# Antibody mutations at a helix-and-loop site on DsrE

How does an antibody grip a surface whose central loop offers so little side chain to hold? This site on the sulfur reduction protein DsrE, from TACK group archaea, combines a loop rich in small residues with helices carrying a mixture of aliphatic, polar and charged groups.

Target sequence: METLTIIVNGAPYGDEQVWNALRLATASISASIGMAVNVFLLGDSVSAAKKGQKTPEGYYNLEKMLRDLLANGAKVAACGTCLNSRAIPKEDLIEGIELGTMLKLAGWIKESTKVLSF

Starting antibody Fv: VH: EVQLVQSGAEVKKPGESLKISCKGSGYTSTDGSIGWVRQMPGKGLEWMGIILPGDSFTRYSPSFQGQVTISADKSITTAYLQWSSLKASDTAMYYCARYDVENDEYTMHWGQGTLVTVSS VL: DIVMTQTPLSSPVTLGQPASISCRSSQSLLNSLGITMLYWLQQRPGQPPRLLIYEVSKRASGVPDRFSGSGAGTDFTLKISRVEAEDVGVYYCMQLLNLPFTFGGGTKVEIK

Predicted structure:
């Protein structure tokens, strides 16, 4: 089985980079493509990991996208340092999202077939 | 043209092991996944689990976790469903299904079914 | 787990008349790619299921145009505009949004 690690840096809802990263993750983990998928949230993108996101009707919702990915077996981690810098406590995170470190990311990269950054 | 051909009907006794197969053709060996579905006599369809491309990655419905084993042999494009110890309640029709992407659209194909009868 | 609820359980229909089957999901079936992951299967008596409608409204190959699907979000409908004898069977909705994939309870269409 091929493993894809996606590193996400973009600002949630400030541009489309997080959205496109999660769309690719969704396609890649789908039953038709069948990759194992790791999503590592860095920098401003860690705010996408917060639960309770409310978006206007017709807009995408990054929380829903992340919850669907977790339900389909994706591993999702948010950089602990990045969360602390933004005053986001672990209890505010979507259930199933792990705290991430650079060591964890390096391990994911080492075992992945493909690595992409957004 | 995608085709799924399942192994023949089985008559077994409780406690016996069994492995049934689903052989695919008409698709590339690296795309799509194989799922297994149970239909008990006179009942609806129940999704049991799926094996994703790659040899060791499976997911089970909670109801079937620990009850069956799903595996595959990619070299002969075949997926398997197996029991280590059959129960009378395993009497059912078992279907395999392949999930495909065609023209960027998600579709599926079904095998003909394998009847498993478990009786003392 | 996404719960799929079908109504009616049984739909006896006079030959040549329409039939309508409802399916409701416990959450939106719209995926991150903008695709609604709702499928309809037909199981004729004594036969395996076959794909009838994919992605809410798209007919699978060889499916007559008297079958149509519609809906969005959590509410979906399969319609047969003029029921024929060969349409007898059980119809299932199925979601492919999240594992575990799940089916509706089925609707039996029969000629009265």
């Amino acid at each position: 089985m091929e493993t894809l690690t996606i590193i996400v840096n973009g600002a949630p809802y400030g541009d489309e980079q997080v959205w496109n990263a999660l769309r690719l993750a969704t396609a890649s983990i789908s039953a038709s493509i069948g990759m194992a998928v790791n999503v590592f949230l860095l920098g401003d993108s860690v705010s996408a990991a917060k639960k309770g996101q409310k978006t206007p009707e017709g807009y995408y919702n990054l929380e829903k996208m992340l919850r669907d990915l977790l339900a389909n077996g994706a591993k999702v981690a948010a950089c602990g340092t990045c969360l602390n810098s933004r005053a986001i406590p672990k209890e505010d995170l979507i259930e199933g999202i792990e705290l991430g470190t650079m060591l964890k990311l390096a391990g994911w990269i080492k075992e992945s077939t493909k690595v992409l950054s957004f | 043209e995608v085709q799924l051909v399942q192994s023949g009907a089985e008559v077994k006794k409780p406690g016996e092991s069994l492995k049934i197969s689903c052989k695919g053709s008409g698709y590339t060996s690296t795309d799509g996944s194989i799922g297994w579905v149970r239909q008990m006599p006179g009942k609806g369809l129940e999704w049991m689990g799926i094996i994703l491309p790659g040899d060791s990655f499976t997911r089970y419905s909670p109801s079937f976790q620990g009850q069956v084993t799903i595996s595959a042999d990619k070299s002969i494009t075949t997926a398997y469903l197996q029991w280590s110890s059959l129960k009378a309640s395993d009497t059912a029709m078992y279907y395999c299904a392949r999930y495909d992407v065609e023209n960027d659209e998600y579709t599926m194909h079904w095998g003909q079914g394998t009847l498993v009868t478990v009786s003392s | 787990d996404i719960v799929m609820t079908q109504t009616p359980l049984s739909s006896p229909v006079t030959l040549g008349q329409p039939a309508s089957i409802s399916c409701r999901s416990s959450q939106s079936l719209l995926n991150s790619l903008g695709i609604t992951m709702l499928y309809w299967l037909q199981q004729r008596p004594g036969q395996p299921p076959r794909l009838l409608i994919y992605e809410v409204s798209k007919r699978a190959s060889g499916v007559p145009d008297r079958f149509s699907g519609s809906g969005a979000g959590t509410d979906f409908t399969l319609k047969i505009s003029r029921v024929e004898a060969e349409d007898v069977g059980v119809y299932y909705c199925m979601q492919l949004l999240n594992l575990p994939f799940t089916f509706g309870g089925g609707t039996k269409v029969e000629i009265k």

Numbering runs sequentially along each chain rather than following an antibody convention. Every structure and binding effect described here is a computational prediction, not a measurement. Each round mutates the parent sequence, meaning the best design so far.

## Round 1: heavy-chain P53S

Heavy-chain P53, in CDR-H2, becomes serine. The starting antibody cannot be placed reliably, so the proline's contacts are unknown. Predicted binding is greatly improved, and P53S is carried forward. The serine only grazes target M1, I33 and G34, so the benefit probably comes from releasing proline's constraint on the loop backbone.

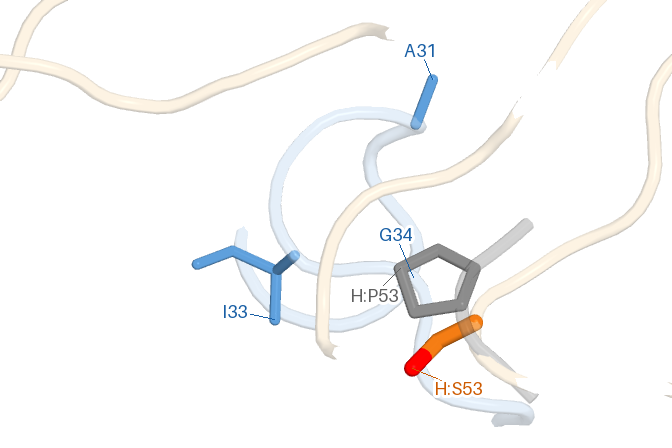
Heavy-chain P53S near target A31, I33 and G34, with the old side chain gray, the new one orange and target residues blue. Only one of the repeated predictions is pictured each time, with dashes for its possible hydrogen bonds; the text counts only contacts that most of the models share.

## Round 2: heavy-chain L52K

Next door, heavy-chain L52 rests against target G34 and is changed to lysine. The mutation is computed to be favorable and joins the parent sequence. Lysine keeps the G34 contact and adds a hydrogen bond to the backbone of target I29. Its methylenes apparently stand in for leucine while its amine reaches a carbonyl.

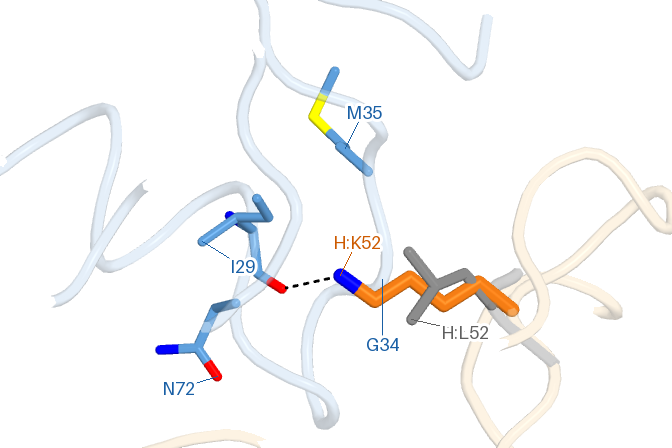
Heavy-chain L52K with target I29, G34, M35 and N72.

## Round 3: heavy-chain G32P

Proline replaces heavy-chain G32, a CDR-H1 residue that brushes target A31 and I33. Predicted binding is essentially unchanged, so the parent keeps glycine. Proline retains only a faint contact with A31, suggesting that the loop tolerates stiffening here without profiting from it.

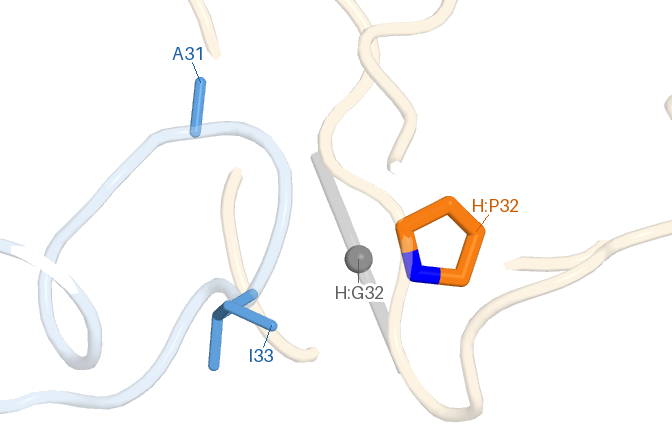
Heavy-chain G32P beside target A31 and I33.

## Round 4: light-chain F101L

Light-chain F101, in CDR-L3, lies against target A31 and is mutated to leucine. Computed binding goes down sharply, and phenylalanine stays. The variant has no dependable docking arrangement. Hydrophobicity alone seems insufficient, perhaps because a branched side chain cannot cover the alanine as a flat ring does.

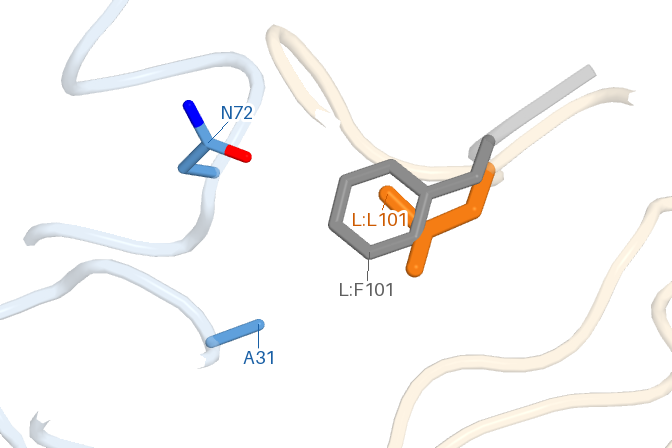
Light-chain F101L with target A31 and N72.

## Round 5: light-chain F101T

The same light-chain ring over target A31 is now exchanged for threonine. This is predicted to impair binding severely and is dropped. Threonine makes no persistent contact with the target. Taken with leucine, it points to a need for phenylalanine's reach and shape.

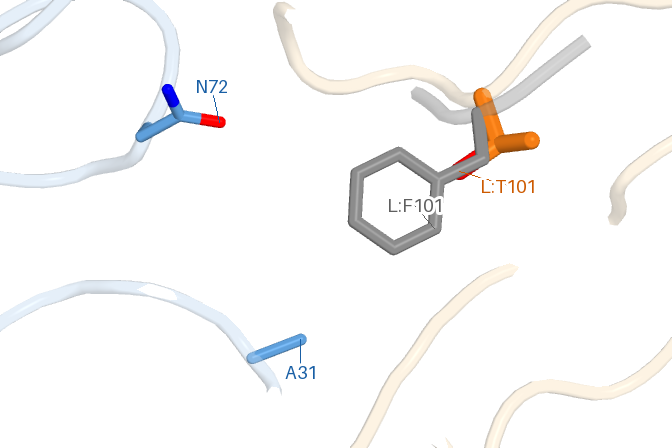
Light-chain F101T with target A31 and N72.

## Round 6: heavy-chain S33M

Heavy-chain S33, in CDR-H1, nestles against target A31 and hydrogen-bonds to its backbone. Substituting methionine is computed to be strongly unfavorable, so serine remains. The complex can no longer be modelled with confidence. Methionine lacks the hydroxyl and is probably too long for such a close approach.

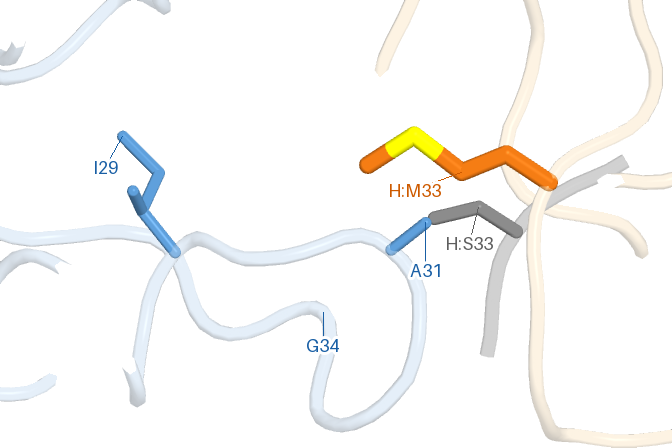
Heavy-chain S33M near target I29, A31 and G34.

## Round 7: light-chain L33T

Threonine takes the place of light-chain L33, which leans from CDR-L1 onto the helical target residues R23 and A27. Predicted binding is greatly reduced, and leucine is retained. No reliable placement emerges, but a shorter, more polar residue would plausibly cover the alanine and the arginine's aliphatic stem less well.

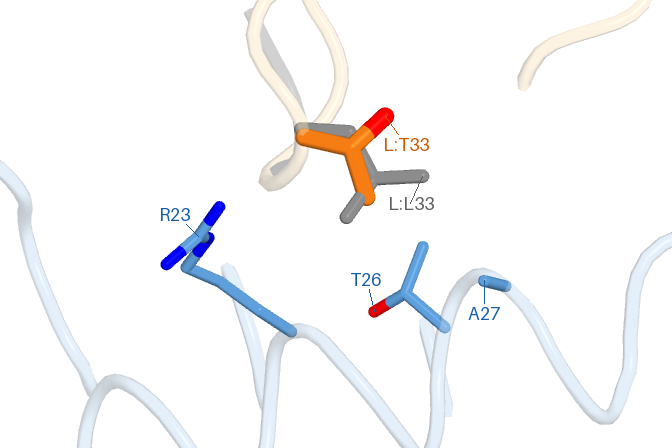
Light-chain L33T with target R23, T26 and A27.

## Round 8: light-chain L99F

Light-chain L99, in CDR-L3, sits against target N72 and hydrogen-bonds to it through its own backbone. With phenylalanine here, computed binding goes down steeply, and the parent stands. Both interactions with N72 survive, so the contacts do not explain the loss.

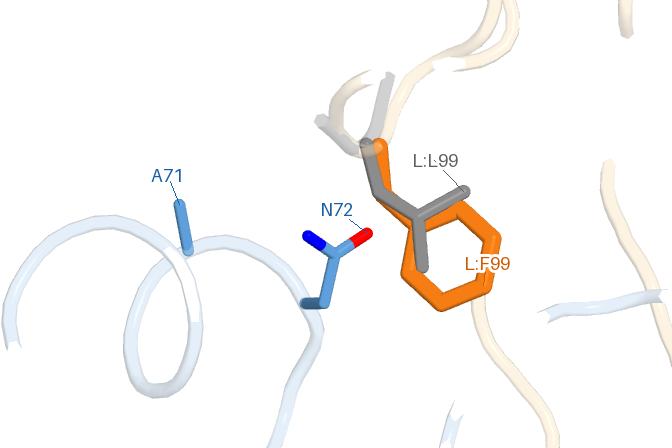
Light-chain L99F beside target A71 and N72.

## Round 9: light-chain L30I

Light-chain L30, whose backbone hydrogen-bonds from CDR-L1 to target K64, becomes isoleucine. Predicted binding is about the same, and the mutation is not adopted. Isoleucine merely skims K64. The backbone bond may contribute little, and the two isomers otherwise offer much the same chemistry.

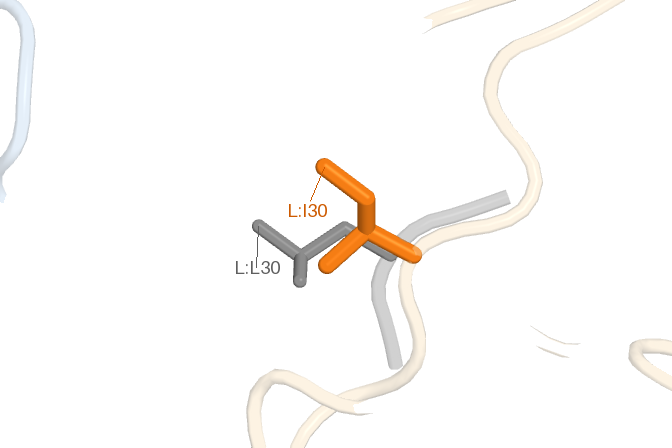
Light-chain L30I, with no target residue near enough to be drawn.

## Round 10: light-chain N98G

In CDR-L3, light-chain N98 hydrogen-bonds to target D68 and N72 and contacts A71. Changing it to glycine is predicted to impair binding greatly, so asparagine stays. The antibody's position becomes uncertain. Removing an amide that links successive turns of the target helix is the likely cause, though added loop flexibility may contribute.

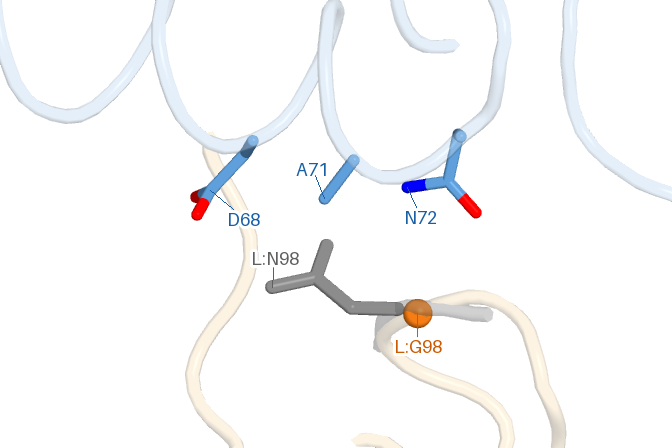
Light-chain N98G with target D68, A71 and N72.

## Round 11: heavy-chain S33H

Histidine is introduced at heavy-chain S33, the serine that touches target A31 and bonds to its backbone. Predicted binding is much reduced, leaving the parent as it is. This variant yields no trustworthy pose. Histidine can form hydrogen bonds yet fares like methionine, which suggests that bulk is their shared problem.

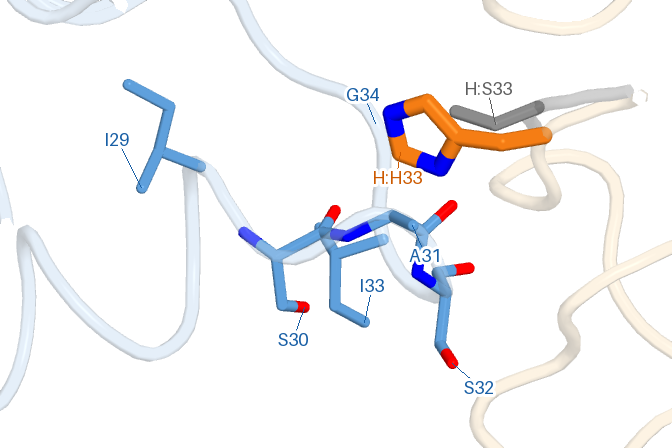
Heavy-chain S33H laid onto the parent's pose, alongside target I29 through G34.

## Round 12: heavy-chain K52W

Heavy-chain K52, which bonds to the target I29 backbone and lies against G34, becomes tryptophan. The mutation is computed to be highly unfavorable, and lysine is kept. Tryptophan contacts target A31 and G34 and hydrogen-bonds to the A31 backbone. However, heavy-chain S33 loses its packing against A31, as does heavy-chain V101 against target I33. The indole seems to make its contacts at its neighbors' expense.

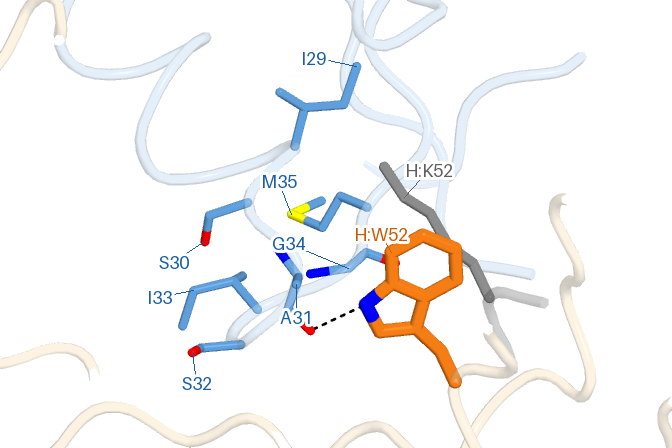
Heavy-chain K52W alongside target I29 through M35.

## Round 13: heavy-chain Y106F

Heavy-chain Y106, in CDR-H3, presses against target S30 and S32, and mutation to phenylalanine removes just its hydroxyl. Computed binding goes up by a large margin, and Y106F enters the parent sequence.

The new ring has only a glancing contact with target S32, and heavy-chain V101 leaves target I33. Meanwhile, heavy-chain K52 trades its bond to the target I29 backbone for one to the I33 backbone and settles against target E2 in a salt bridge. Losing the hydroxyl may let the antibody seat differently, with the benefit collected in CDR-H2.

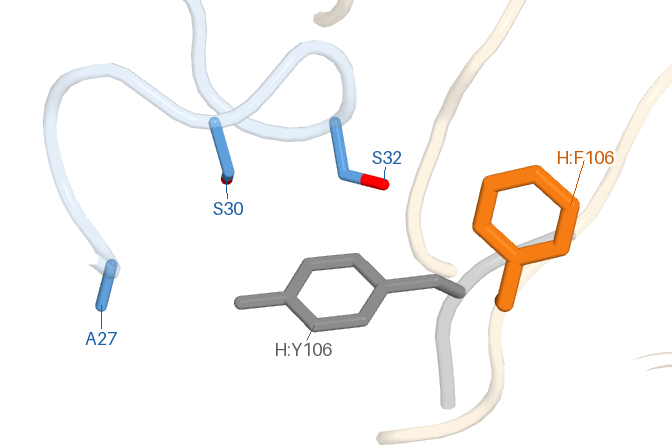
Heavy-chain Y106F near target A27, S30 and S32.

## Round 14: heavy-chain D55K

Heavy-chain D55, in CDR-H2, contacts target M1 and hydrogen-bonds to the E2 backbone. Reversing its charge with lysine is predicted to impair binding heavily, so aspartate remains.

Lysine scarcely reaches M1. Heavy-chain K52 loses its salt bridge and returns to target I29, while heavy-chain I50 comes off target A31. New packing by heavy-chain F57 on target G73 and heavy-chain F106 on target S32 does not compensate. Although E2 is acidic, the partner here is probably its backbone NH, which needs an acceptor.

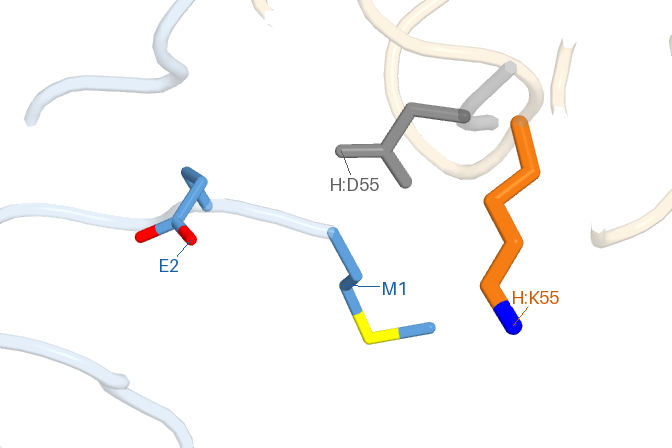
Heavy-chain D55K with target M1 and E2.

## Round 15: light-chain N98D

Aspartate replaces light-chain N98, which in this parent hydrogen-bonds to target D68 and N72 and lies against D68 and A71. Predicted binding is sharply reduced, and the mutation is set aside. The new carboxylate sits close to that of D68, making repulsion the likely cause. The heavy chain shifts too: K52 loses target E2 and I50 loses target A31, although K52, F57 and R59 pick up other contacts.

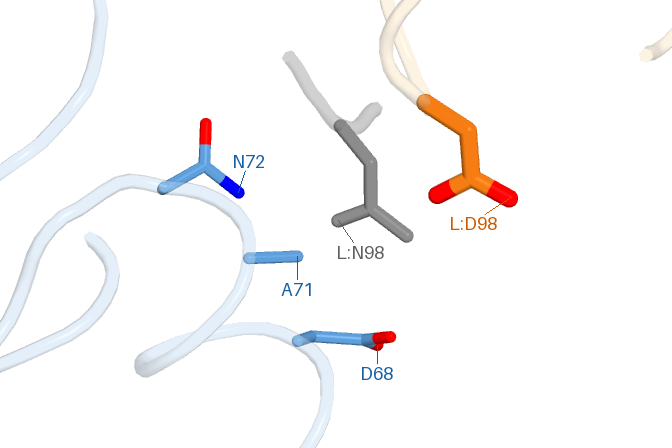
Light-chain N98D with target D68, A71 and N72.

## Round 16: heavy-chain D55W

Heavy-chain D55, the partner of target M1 and the E2 backbone, is changed to tryptophan. This is computed to be very unfavorable, and the parent is retained. Tryptophan finds no lasting contact, and the surrounding interface rearranges as it does with D55K, including loss of the salt bridge. Such similar results from unlike side chains suggest that the missing carboxylate is what matters.

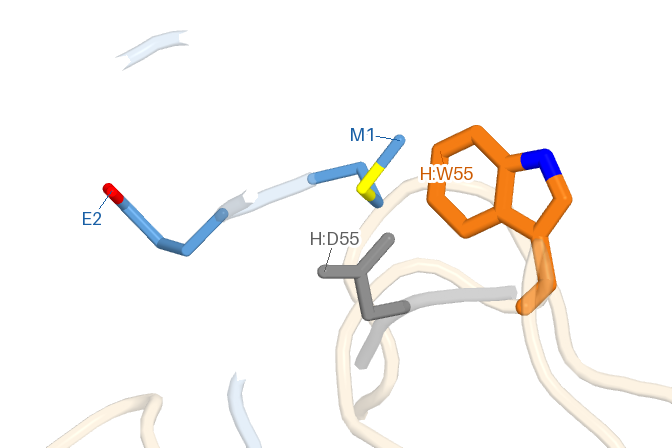
Heavy-chain D55W with target M1 and E2.

## Heavy-chain L52K, P53S and Y106F together

The best design carries these three mutations, and its predicted binding is greatly improved over the start, with a confidently modelled interface.

Its sequence: VH: EVQLVQSGAEVKKPGESLKISCKGSGYTSTDGSIGWVRQMPGKGLEWMGIIKSGDSFTRYSPSFQGQVTISADKSITTAYLQWSSLKASDTAMYYCARYDVENDEFTMHWGQGTLVTVSS VL: DIVMTQTPLSSPVTLGQPASISCRSSQSLLNSLGITMLYWLQQRPGQPPRLLIYEVSKRASGVPDRFSGSGAGTDFTLKISRVEAEDVGVYYCMQLLNLPFTFGGGTKVEIK

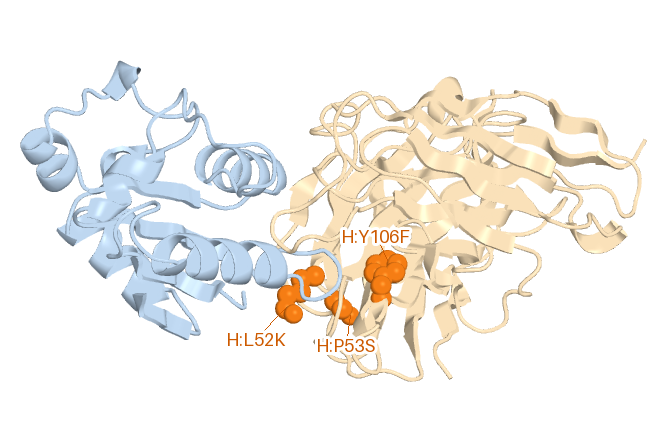
The whole complex, with the target pale blue, the antibody pale orange and the side chains from heavy-chain L52K, P53S and Y106F as orange spheres.

The predictions favor an antibody that surrounds target A31 and hydrogen-bonds to the nearby backbone. Heavy-chain S33, I50 and Y99 and light-chain F101 all meet that alanine, with small serine preferred at heavy-chain 33 and an aromatic ring at light-chain 101. Heavy-chain D100 and V101 hold the adjacent target S32.

Near the target's N terminus, the models prefer lysine at heavy-chain 52 for the E2 side chain and aspartate at heavy-chain 55 for its backbone, while heavy-chain F57 covers target M1, I29, M35 and A36. Serine over proline at heavy-chain 53 and phenylalanine over tyrosine at heavy-chain 106 appear to help indirectly.

Along the helices, the favored residues are a hydrophobic leucine at light-chain 33 against target R23 and A27, a neutral amide at light-chain 98 between target D68 and N72, and leucine rather than phenylalanine at light-chain 99. The predictions argue against bulk at heavy-chain 33, an indole at heavy-chain 52, loss of the carboxylate at heavy-chain 55, smaller side chains at light-chain 33, 98 or 101, and a negative charge facing target D68.